Editing a minibinder against a ubiquitin-like domain protein

The target is a ubiquitin-like domain-containing protein from Panagrolaimus sp. JU765.

Target sequence: MSIQIHVMLAGEPLQINIAEDFEAETNQNDFCAADFICKTVGDLRNVVHENSKYDGHNMKLIYKGKMLGMDPVESLQKYGFKTGDRLMGLGKPKTELIEDVGLRELR

Starting binder: GSEYLPFRYKSPDAYLEFEPDEDGKAYAAFWAKSDEDDERLRRVFERKGLKVDDDVAEISEELYMAMKKAYEEGKMDEFLNQ

Computed backbone of the complex, before any changes:
């Protein structure tokens, strides 16, 4: 069983699965948004990255006025997500990181 | 209406994104080319009365609409340099 939230990406929702039982083992090979169950900030960022045109690794992610950190092993458990919640994602399209303004990576 | 769509602005020094949220709120985020440009943009936002946390500021719906209008009119550089 998982908690389903929506990451809002330029007005378009991406449904993400968050672990409800953080102790349960999962056998997860791909960062497919439909199947992957996220336990850490890194998990969530990887799913966003692989399932959108945006750079999920450097994205600013905001939940109820609180910024998610950049530490990939930080647990998502502490944020208290509930099914139906929105997580705001502000980030550059991957192509714009490389081509449009000379930026090499987001901070 | 439907004027609450997000928008993005590119300048020589930075990339900016503006996203509406619920409850009369919106967010502005920026990614500057250098640390100096980052500090400059932070101060620009702070002069407008905004609290900037990790290059993100919560903005009112009113300010979001003013910035969107500036963007649509090609006047974002003027807005950001005031």
């Amino acid at each position: 069983m998982s908690i389903q939230i929506h990451v809002m990406l330029a007005g378009e929702p991406l449904q993400i699965n968050i672990a409800e039982d953080f102790e349960a083992e999962t056998n997860q090979n791909d960062f497919c948004a439909a199947d992957f169950i996220c336990k850490t900030v890194g998990d969530l960022r990887n799913v966003v990255h692989e399932n959108s045109k945006y750079d999920g690794h450097n994205m600013k992610l905001i939940y109820k006025g609180k910024m998610l950190g950049m530490d990939p092993v930080e647990s998502l458990q502490k944020y208290g997500f509930k099914t139906g919640d929105r997580l705001m994602g502000l980030g550059k399209p991957k192509t714009e990181l490389i081509e449009d303004v000379g930026l090499r990576e987001l901070r | 209406g439907s004027e609450y769509l997000p928008f993005r602005y590119k300048s020589p020094d930075a990339y900016l994104e503006f996203e509406p949220d619920e409850d009369g709120k919106a967010y502005a985020a920026f990614w500057a080319k250098s640390d100096e440009d980052d500090e400059r943009l932070r101060r620009v936002f702070e002069r407008k009365g905004l609290k900037v946390d990790d290059d993100v500021a919560e903005i009112s719906e009113e300010l979001y609409m003013a910035m969107k209008k500036a963007y649509e009119e090609g006047k974002m550089d003027e807005f950001l340099n005031q």

Every structure and outcome here is a computational prediction, unconfirmed by experiment.

Problem: The binder's Glu17, on its second strand, rests against target Leu90 and hydrogen bonds to the backbone of target Gly91. Would Glu17Ala help or hurt the predicted interaction?

Solution: Help, and the variant becomes the parent, the design that edits are made on and compared with. Ala17 gives up the hydrogen bond and only grazes Leu90, while binder Tyr15 gains contact with target Glu96 and binder Ala29 leaves target Lys60. Holding a charge beside a leucine may have cost more than the bond repaid.

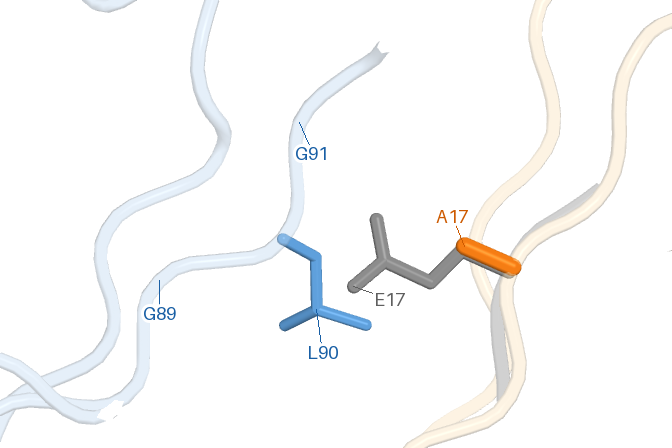
Glu17Ala, with the old side chain gray, the new one orange, and target Gly89, Leu90 and Gly91 blue. In every panel, a dashed line is a polar contact in that particular model; a bond that most other predictions lack is treated as absent in the text.

Problem: On the same strand, binder Glu19 touches target Met88 and Leu90 and hydrogen bonds to the backbone of target Ala10. Is the Glu19Asp variant predicted to be the better binder?

Solution: Yes, predicted better, and it becomes the parent. Asp19 keeps only the Leu90 contact. The shorter acid may fit more easily, though the contacts alone do not explain the gain.

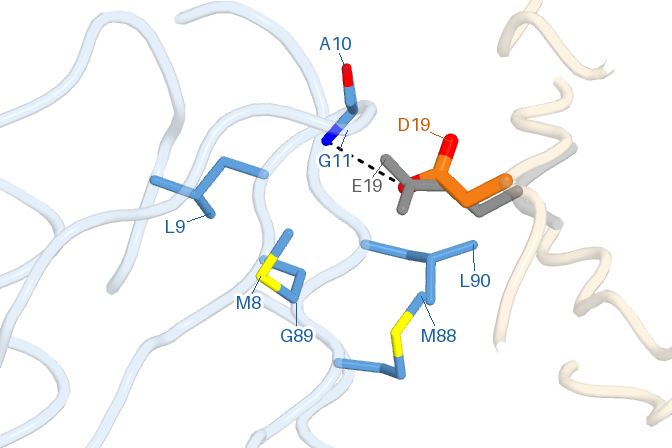
Glu19Asp with target Ala10, Met88 and Leu90.

Problem: Binder Trp31, on the third strand, lies against target Lys60, Leu90, Gly91 and Lys92. True or false: Trp31Phe weakens predicted binding.

Solution: True, it weakens. Phe31 reaches the same residues, but the binder shifts, and its Pro6, Tyr15 and Asp19 lose contacts while its Arg8 gains some. The smaller ring probably cannot fill this space without the binder moving.

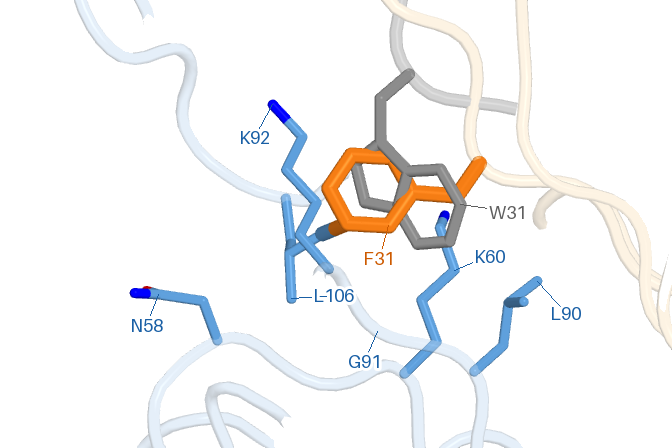
Trp31Phe with target Lys60, Leu90, Gly91 and Lys92.

Problem: Pro6 sits in a binder loop against target Ala10. Does Pro6Phe undermine what the parent already does well?

Solution: Yes, predicted binding is far worse. Phe6 touches target Leu90 as well as Ala10, but the pose shifts. Binder Tyr15 leaves target Lys92 and Glu96, and binder Lys10 loses its salt bridge to that glutamate. The bulky ring, or the loss of proline's stiffness, may displace the binder, and new contacts elsewhere apparently do not compensate.

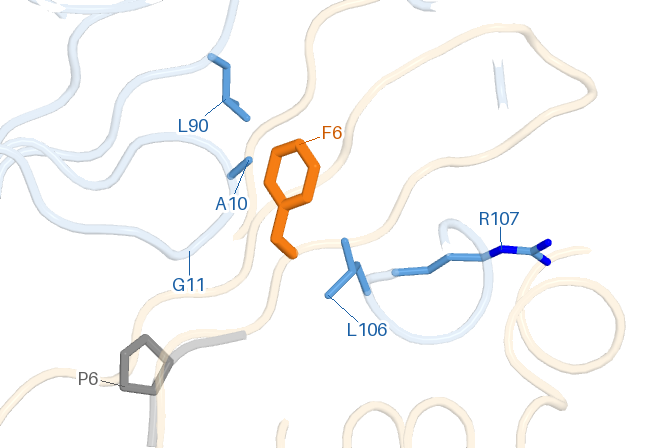
Pro6Phe with target Ala10, Gly11 and Leu90, the parent overlaid on the variant's pose.

Problem: Arg8, on the binder's first strand, only brushes target Ala10, Tyr54 and Gly91 in the parent. Does Arg8Leu strengthen or weaken the modelled complex?

Solution: It weakens it greatly, and the binder can no longer be placed reliably. Such light contacts do not explain the drop, though arginine's reach or charge may matter.

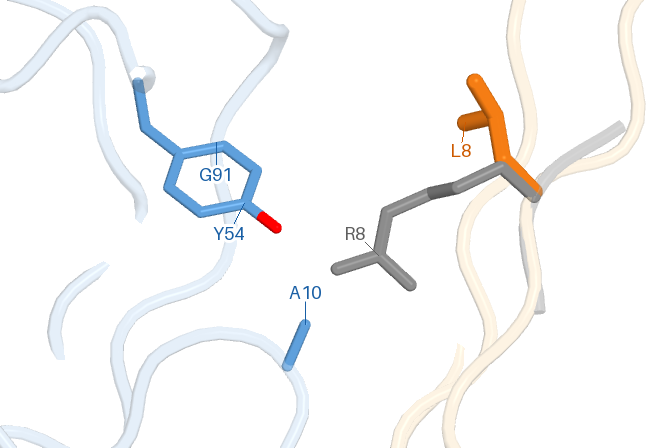
Arg8Leu overlaid on the parent's pose, with target Ala10, Tyr54 and Gly91.

Problem: Binder Pro20, on the second strand, just grazes target Met88. Would Pro20Leu help or hurt predicted binding?

Solution: Hurt. Leu20 makes the same faint contact, and binder Asp19 even picks up Met88. The contacts offer no clear cause, so proline may be serving to shape the strand.

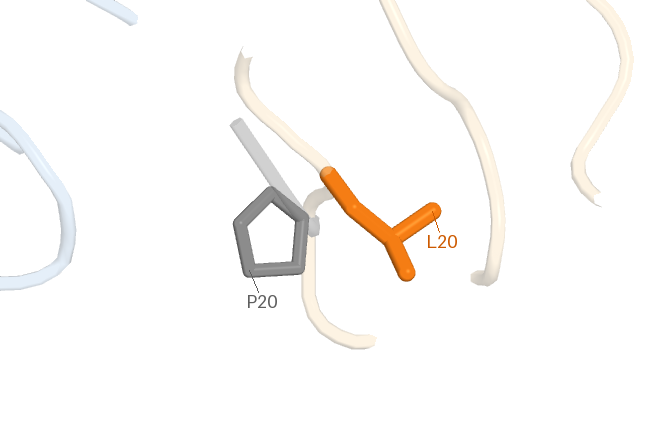
Pro20Leu, with no target residue close enough to draw.

Problem: This step returns to binder Arg8 and its light touch on target Ala10, Tyr54 and Gly91. Is Arg8Ala predicted to give the better binder?

Solution: No, predicted far worse. Ala8 settles against Ala10 in a shifted pose, where binder Pro6 trades Ala10 for target Met8 and binder Asp19 leaves target Leu90. With both nonpolar replacements faring badly, the long, charged arginine may help set the binder's position.

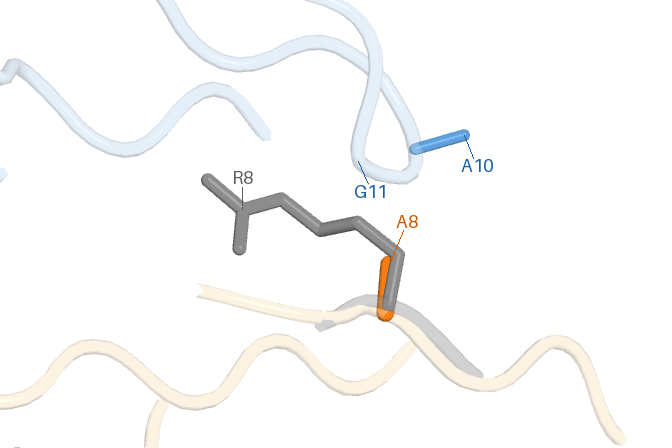
Arg8Ala with target Ala10 and Gly11, the parent overlaid on the variant's pose.

Problem: On the second strand, binder Asp19 touches target Leu90 and binder Asp21 touches target Met88. True or false: Asp19Gln with Asp21Glu makes a weaker binder.

Solution: True, it is predicted to be much weaker. The pose shifts, Gln19 moves to Met88, and Glu21 only skims target Lys64 and Arg86. Longer side chains may fit this stretch poorly, but the step cannot separate the two edits.

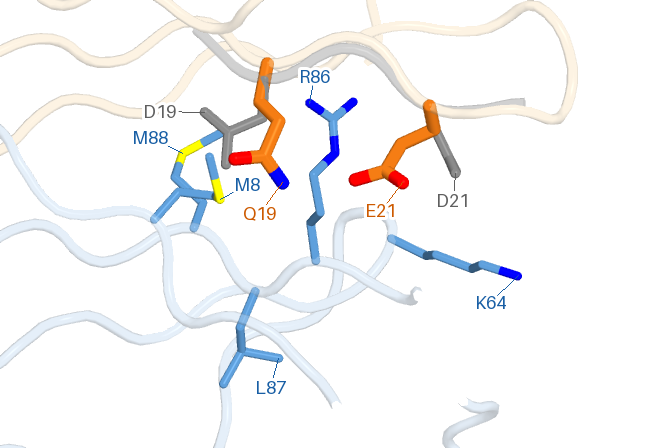
Asp19Gln and Asp21Glu with target Lys64, Arg86 and Met88, the parent overlaid on the variant's pose.

Problem: Further along that strand, binder Glu22 leans on target Arg86 and forms a salt bridge with it. Does Glu22Asp undermine the parent's predicted binding?

Solution: No, it keeps pace, and the parent stays unchanged. Asp22 loses the packing but holds the salt bridge, suggesting that charge matters more than length here.

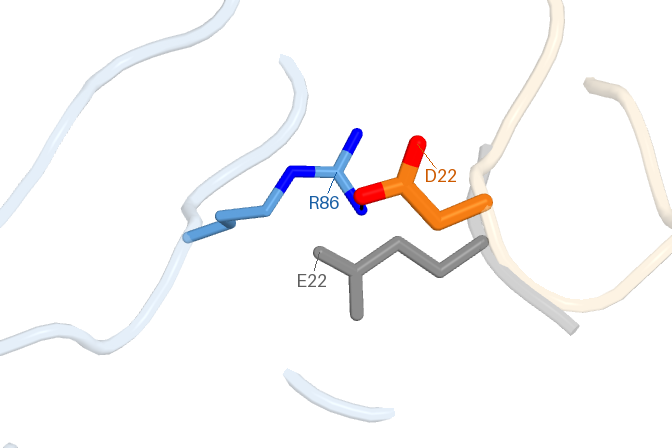
Glu22Asp with target Arg86.

Problem: Binder Tyr15, also on the second strand, lies across target Lys92, Pro93 and Glu96. Does Tyr15Met strengthen or weaken the complex?

Solution: It sharply weakens the predicted complex, leaving no dependable pose. A flat aromatic ring probably suits the proline and the lysine's carbon chain better than flexible methionine does.

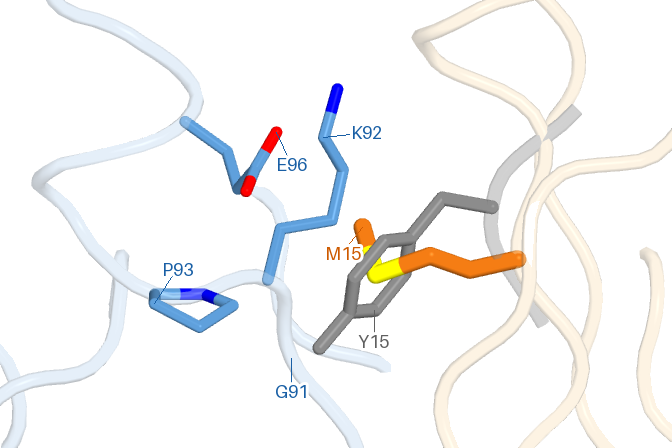
Tyr15Met overlaid on the parent's pose, with target Lys92, Pro93 and Glu96.

Problem: Binder Glu22 pairs with target Arg86, while binder Ala28, on the third strand, makes no lasting target contact. Would Glu22Gln with Ala28Thr help or hurt?

Solution: Hurt, by the prediction. Gln22 still touches Arg86 without the salt bridge, and Thr28 finds no steady partner. The lost charge is a likely cause, though threonine could contribute.

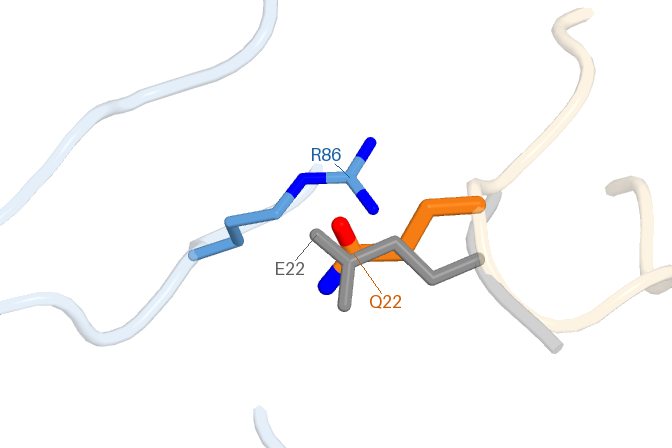
Glu22Gln with target Arg86.

Problem: Glu22Met alone replaces the binder's salt bridge partner for target Arg86 with a nonpolar side chain. Is this variant predicted to bind better?

Solution: No, predicted worse. Met22 rests on Arg86 but cannot pair with its charge. Binder Asp54 also loses its salt bridge to target Lys60, although binder Lys10 reaches target Asp100. Contact alone seems a poor substitute for an acid at position 22.

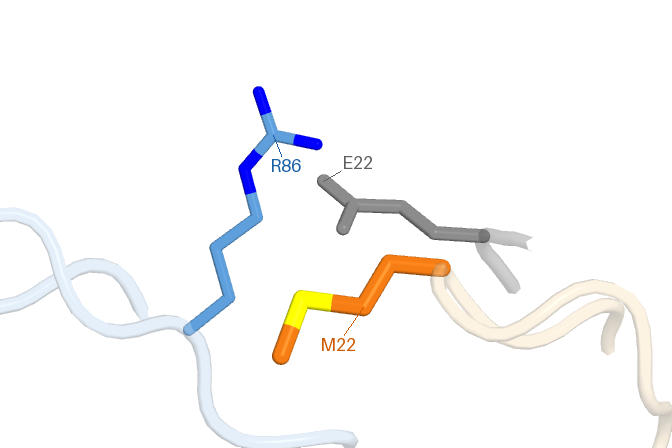
Glu22Met with target Arg86.

Problem: Binder Ala17 sits at the edge of contact with target Leu90. True or false: Ala17Lys weakens predicted binding.

Solution: True, and by a lot, with no trustworthy placement of the binder. Since alanine beats both glutamate and lysine, this spot probably has little tolerance for long, charged side chains.

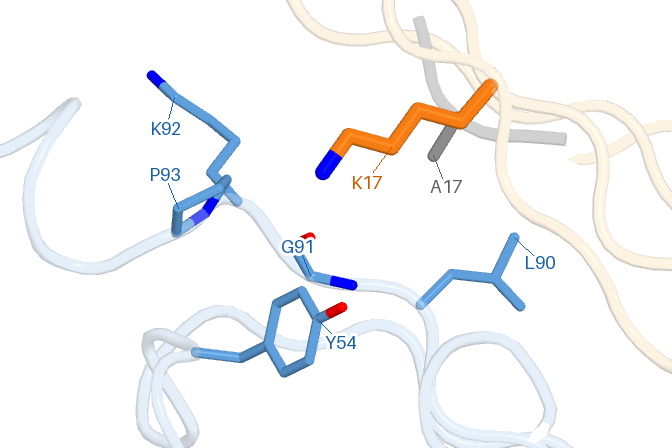
Ala17Lys overlaid on the parent's pose, with target Tyr54, Leu90, Gly91 and Lys92.

Problem: Binder Tyr27, on the third strand, contacts target Ile62 and Leu90, while Asp55, in a binder loop, has no steady target partner. Does Tyr27Trp with Asp55Asn undermine what the parent does well?

Solution: No, it builds on it. Predicted binding improves, and both edits enter the parent. Trp27 keeps the old contacts and adds target Met88, while Asn55 remains without a partner. The larger ring plausibly covers this hydrophobic patch more fully, but neither edit is tested alone, so the credit stays with the pair.

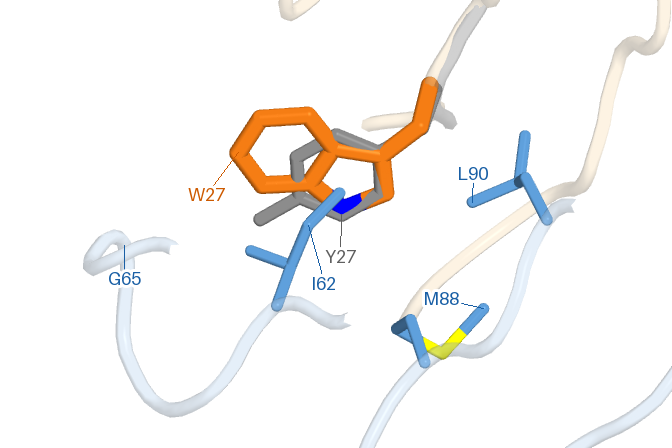
Tyr27Trp with target Ile62, Gly65, Met88 and Leu90.

Problem: In the new parent, binder Glu22 still pairs with target Arg86, and binder Trp31 covers target Lys60 and Leu90 through Lys92. Does Glu22Gln with Trp31Phe strengthen or weaken the modelled complex?

Solution: It weakens it greatly. The binder adopts a different pose, with Gln22 lacking steady contact and Phe31 scarcely reaching Leu90. Two anchors may have loosened at once, though their shares are unknown.

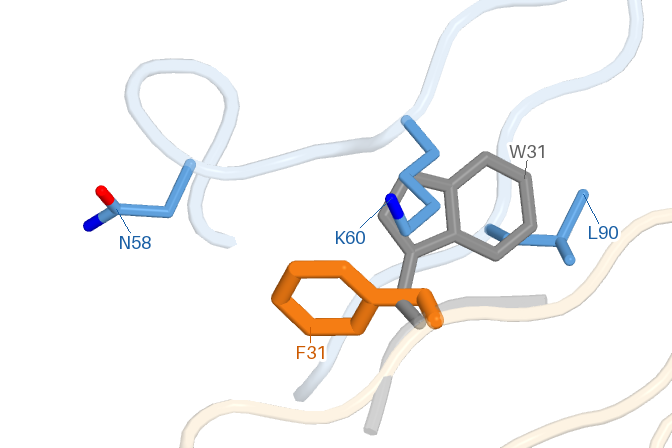
Trp31Phe with target Asn58, Lys60 and Leu90, the parent overlaid on the variant's pose.

Problem: Binder Asp21 now forms a salt bridge with target Arg86 besides touching target Met88. Would Asp21Glu help or hurt the predicted interaction?

Solution: Hurt, badly, and no reliable pose emerges. The charge is unchanged, so the extra methylene probably puts the acid where it no longer fits.

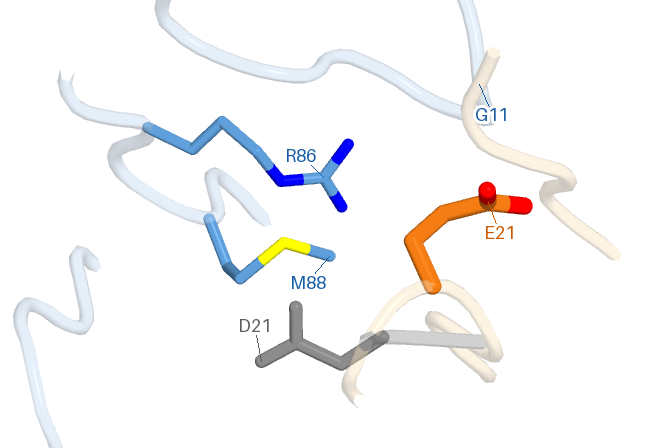
Asp21Glu overlaid on the parent's pose, with target Gly11, Arg86 and Met88.

Problem: Binder Pro20 brushes target Met88, and binder Glu22 holds its salt bridge to target Arg86. Is Pro20Val with Glu22Gln predicted to be the better binder?

Solution: No, predicted worse. Val20 still only brushes Met88, while Gln22 touches Arg86 and hydrogen bonds to its backbone. Binder positions 21 and 22 both lose their salt bridges, and binder Asp19 and Trp27 slip off target Leu90. Lost charge pairing and an altered strand could each contribute.

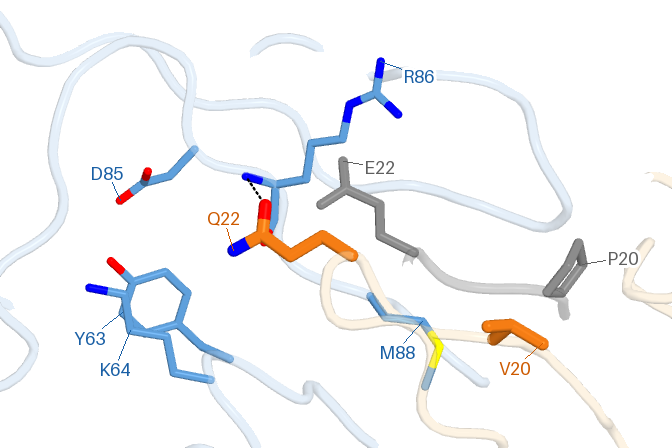
Pro20Val and Glu22Gln with target Lys64, Asp85, Arg86 and Met88.

Problem: Binder Trp31 spans target Lys60, Leu90, Gly91 and Lys92. Does Trp31Phe alone undermine the parent, now that it carries Trp27 and Asn55?

Solution: Yes, predicted binding falls steeply, and the binder's placement becomes uncertain. The tryptophan at 27 apparently cannot make up for a smaller ring at 31.

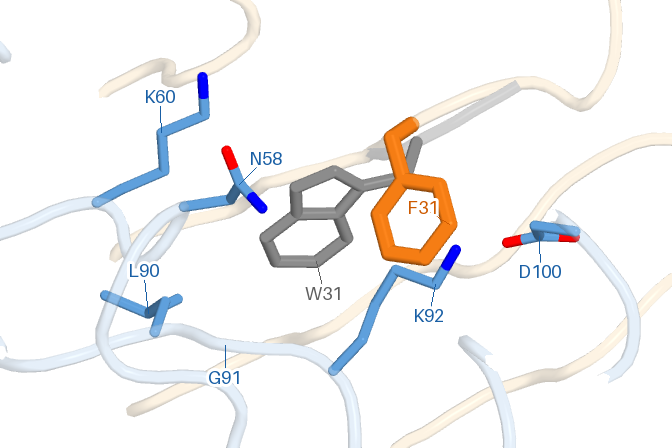
Trp31Phe overlaid on the parent's pose, with target Lys60, Leu90, Gly91 and Lys92.

Problem: Binder Pro20 skims target Met88, while binder Asp21 rests on it and pairs with target Arg86. Does Pro20Val with Asp21Glu strengthen or weaken the predicted complex?

Solution: It weakens it severely, with no dependable pose. Asp21Glu does this by itself, so it may well account for the loss, and valine provides no rescue.

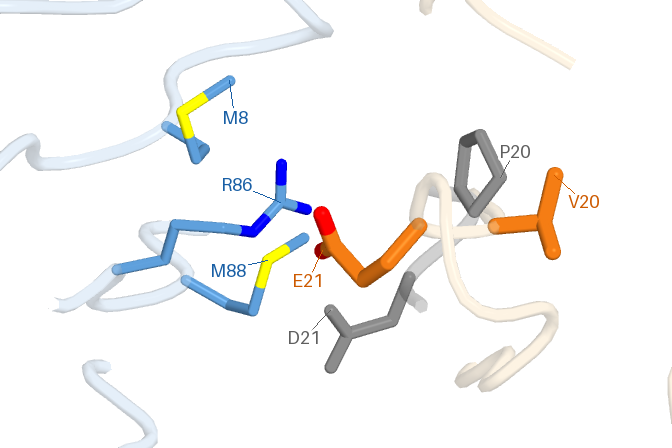
Pro20Val and Asp21Glu overlaid on the parent's pose, with target Met8, Arg86 and Met88.

The best design carries Glu17Ala, Glu19Asp, Tyr27Trp and Asp55Asn. It is predicted to bind far better than the starting binder, with a confidently modelled interface.

Final binder: GSEYLPFRYKSPDAYLAFDPDEDGKAWAAFWAKSDEDDERLRRVFERKGLKVDDNVAEISEELYMAMKKAYEEGKMDEFLNQ

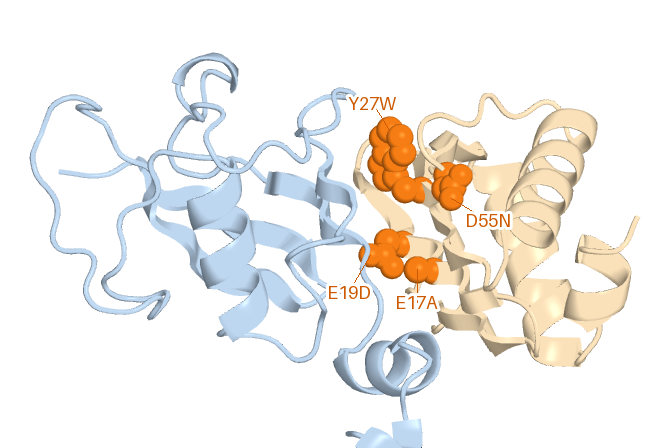
The final complex, with the target pale blue, the binder pale orange and the side chains that differ from the start as orange spheres.

The predictions favor a binder that lays broad aromatic rings on this target. Binder Trp31 covers target Lys60 and Leu90 through Lys92, and binder Tyr15 covers target Lys92, Pro93 and Glu96. Binder Trp27, favored together with Asn55, spans target Ile62, Met88 and Leu90.

Complementary charges surround those rings. Target Arg86 pairs with acids at binder positions 21 and 22, where 21 favors aspartate and 22 accepts either acid. Binder Lys10 pairs with target Glu96, and binder Asp54 and Val56 meet target Lys60 and Met67, though no edit tests these three positions.

Elsewhere on the binder, the predictions favor a small alanine at 17, a short acid at 19, and keeping Pro6, Arg8 and Pro20 despite their modest contacts. They argue against shrinking Trp31, removing the ring at 15, neutralizing 22, lengthening 21 or placing a long, charged side chain at 17.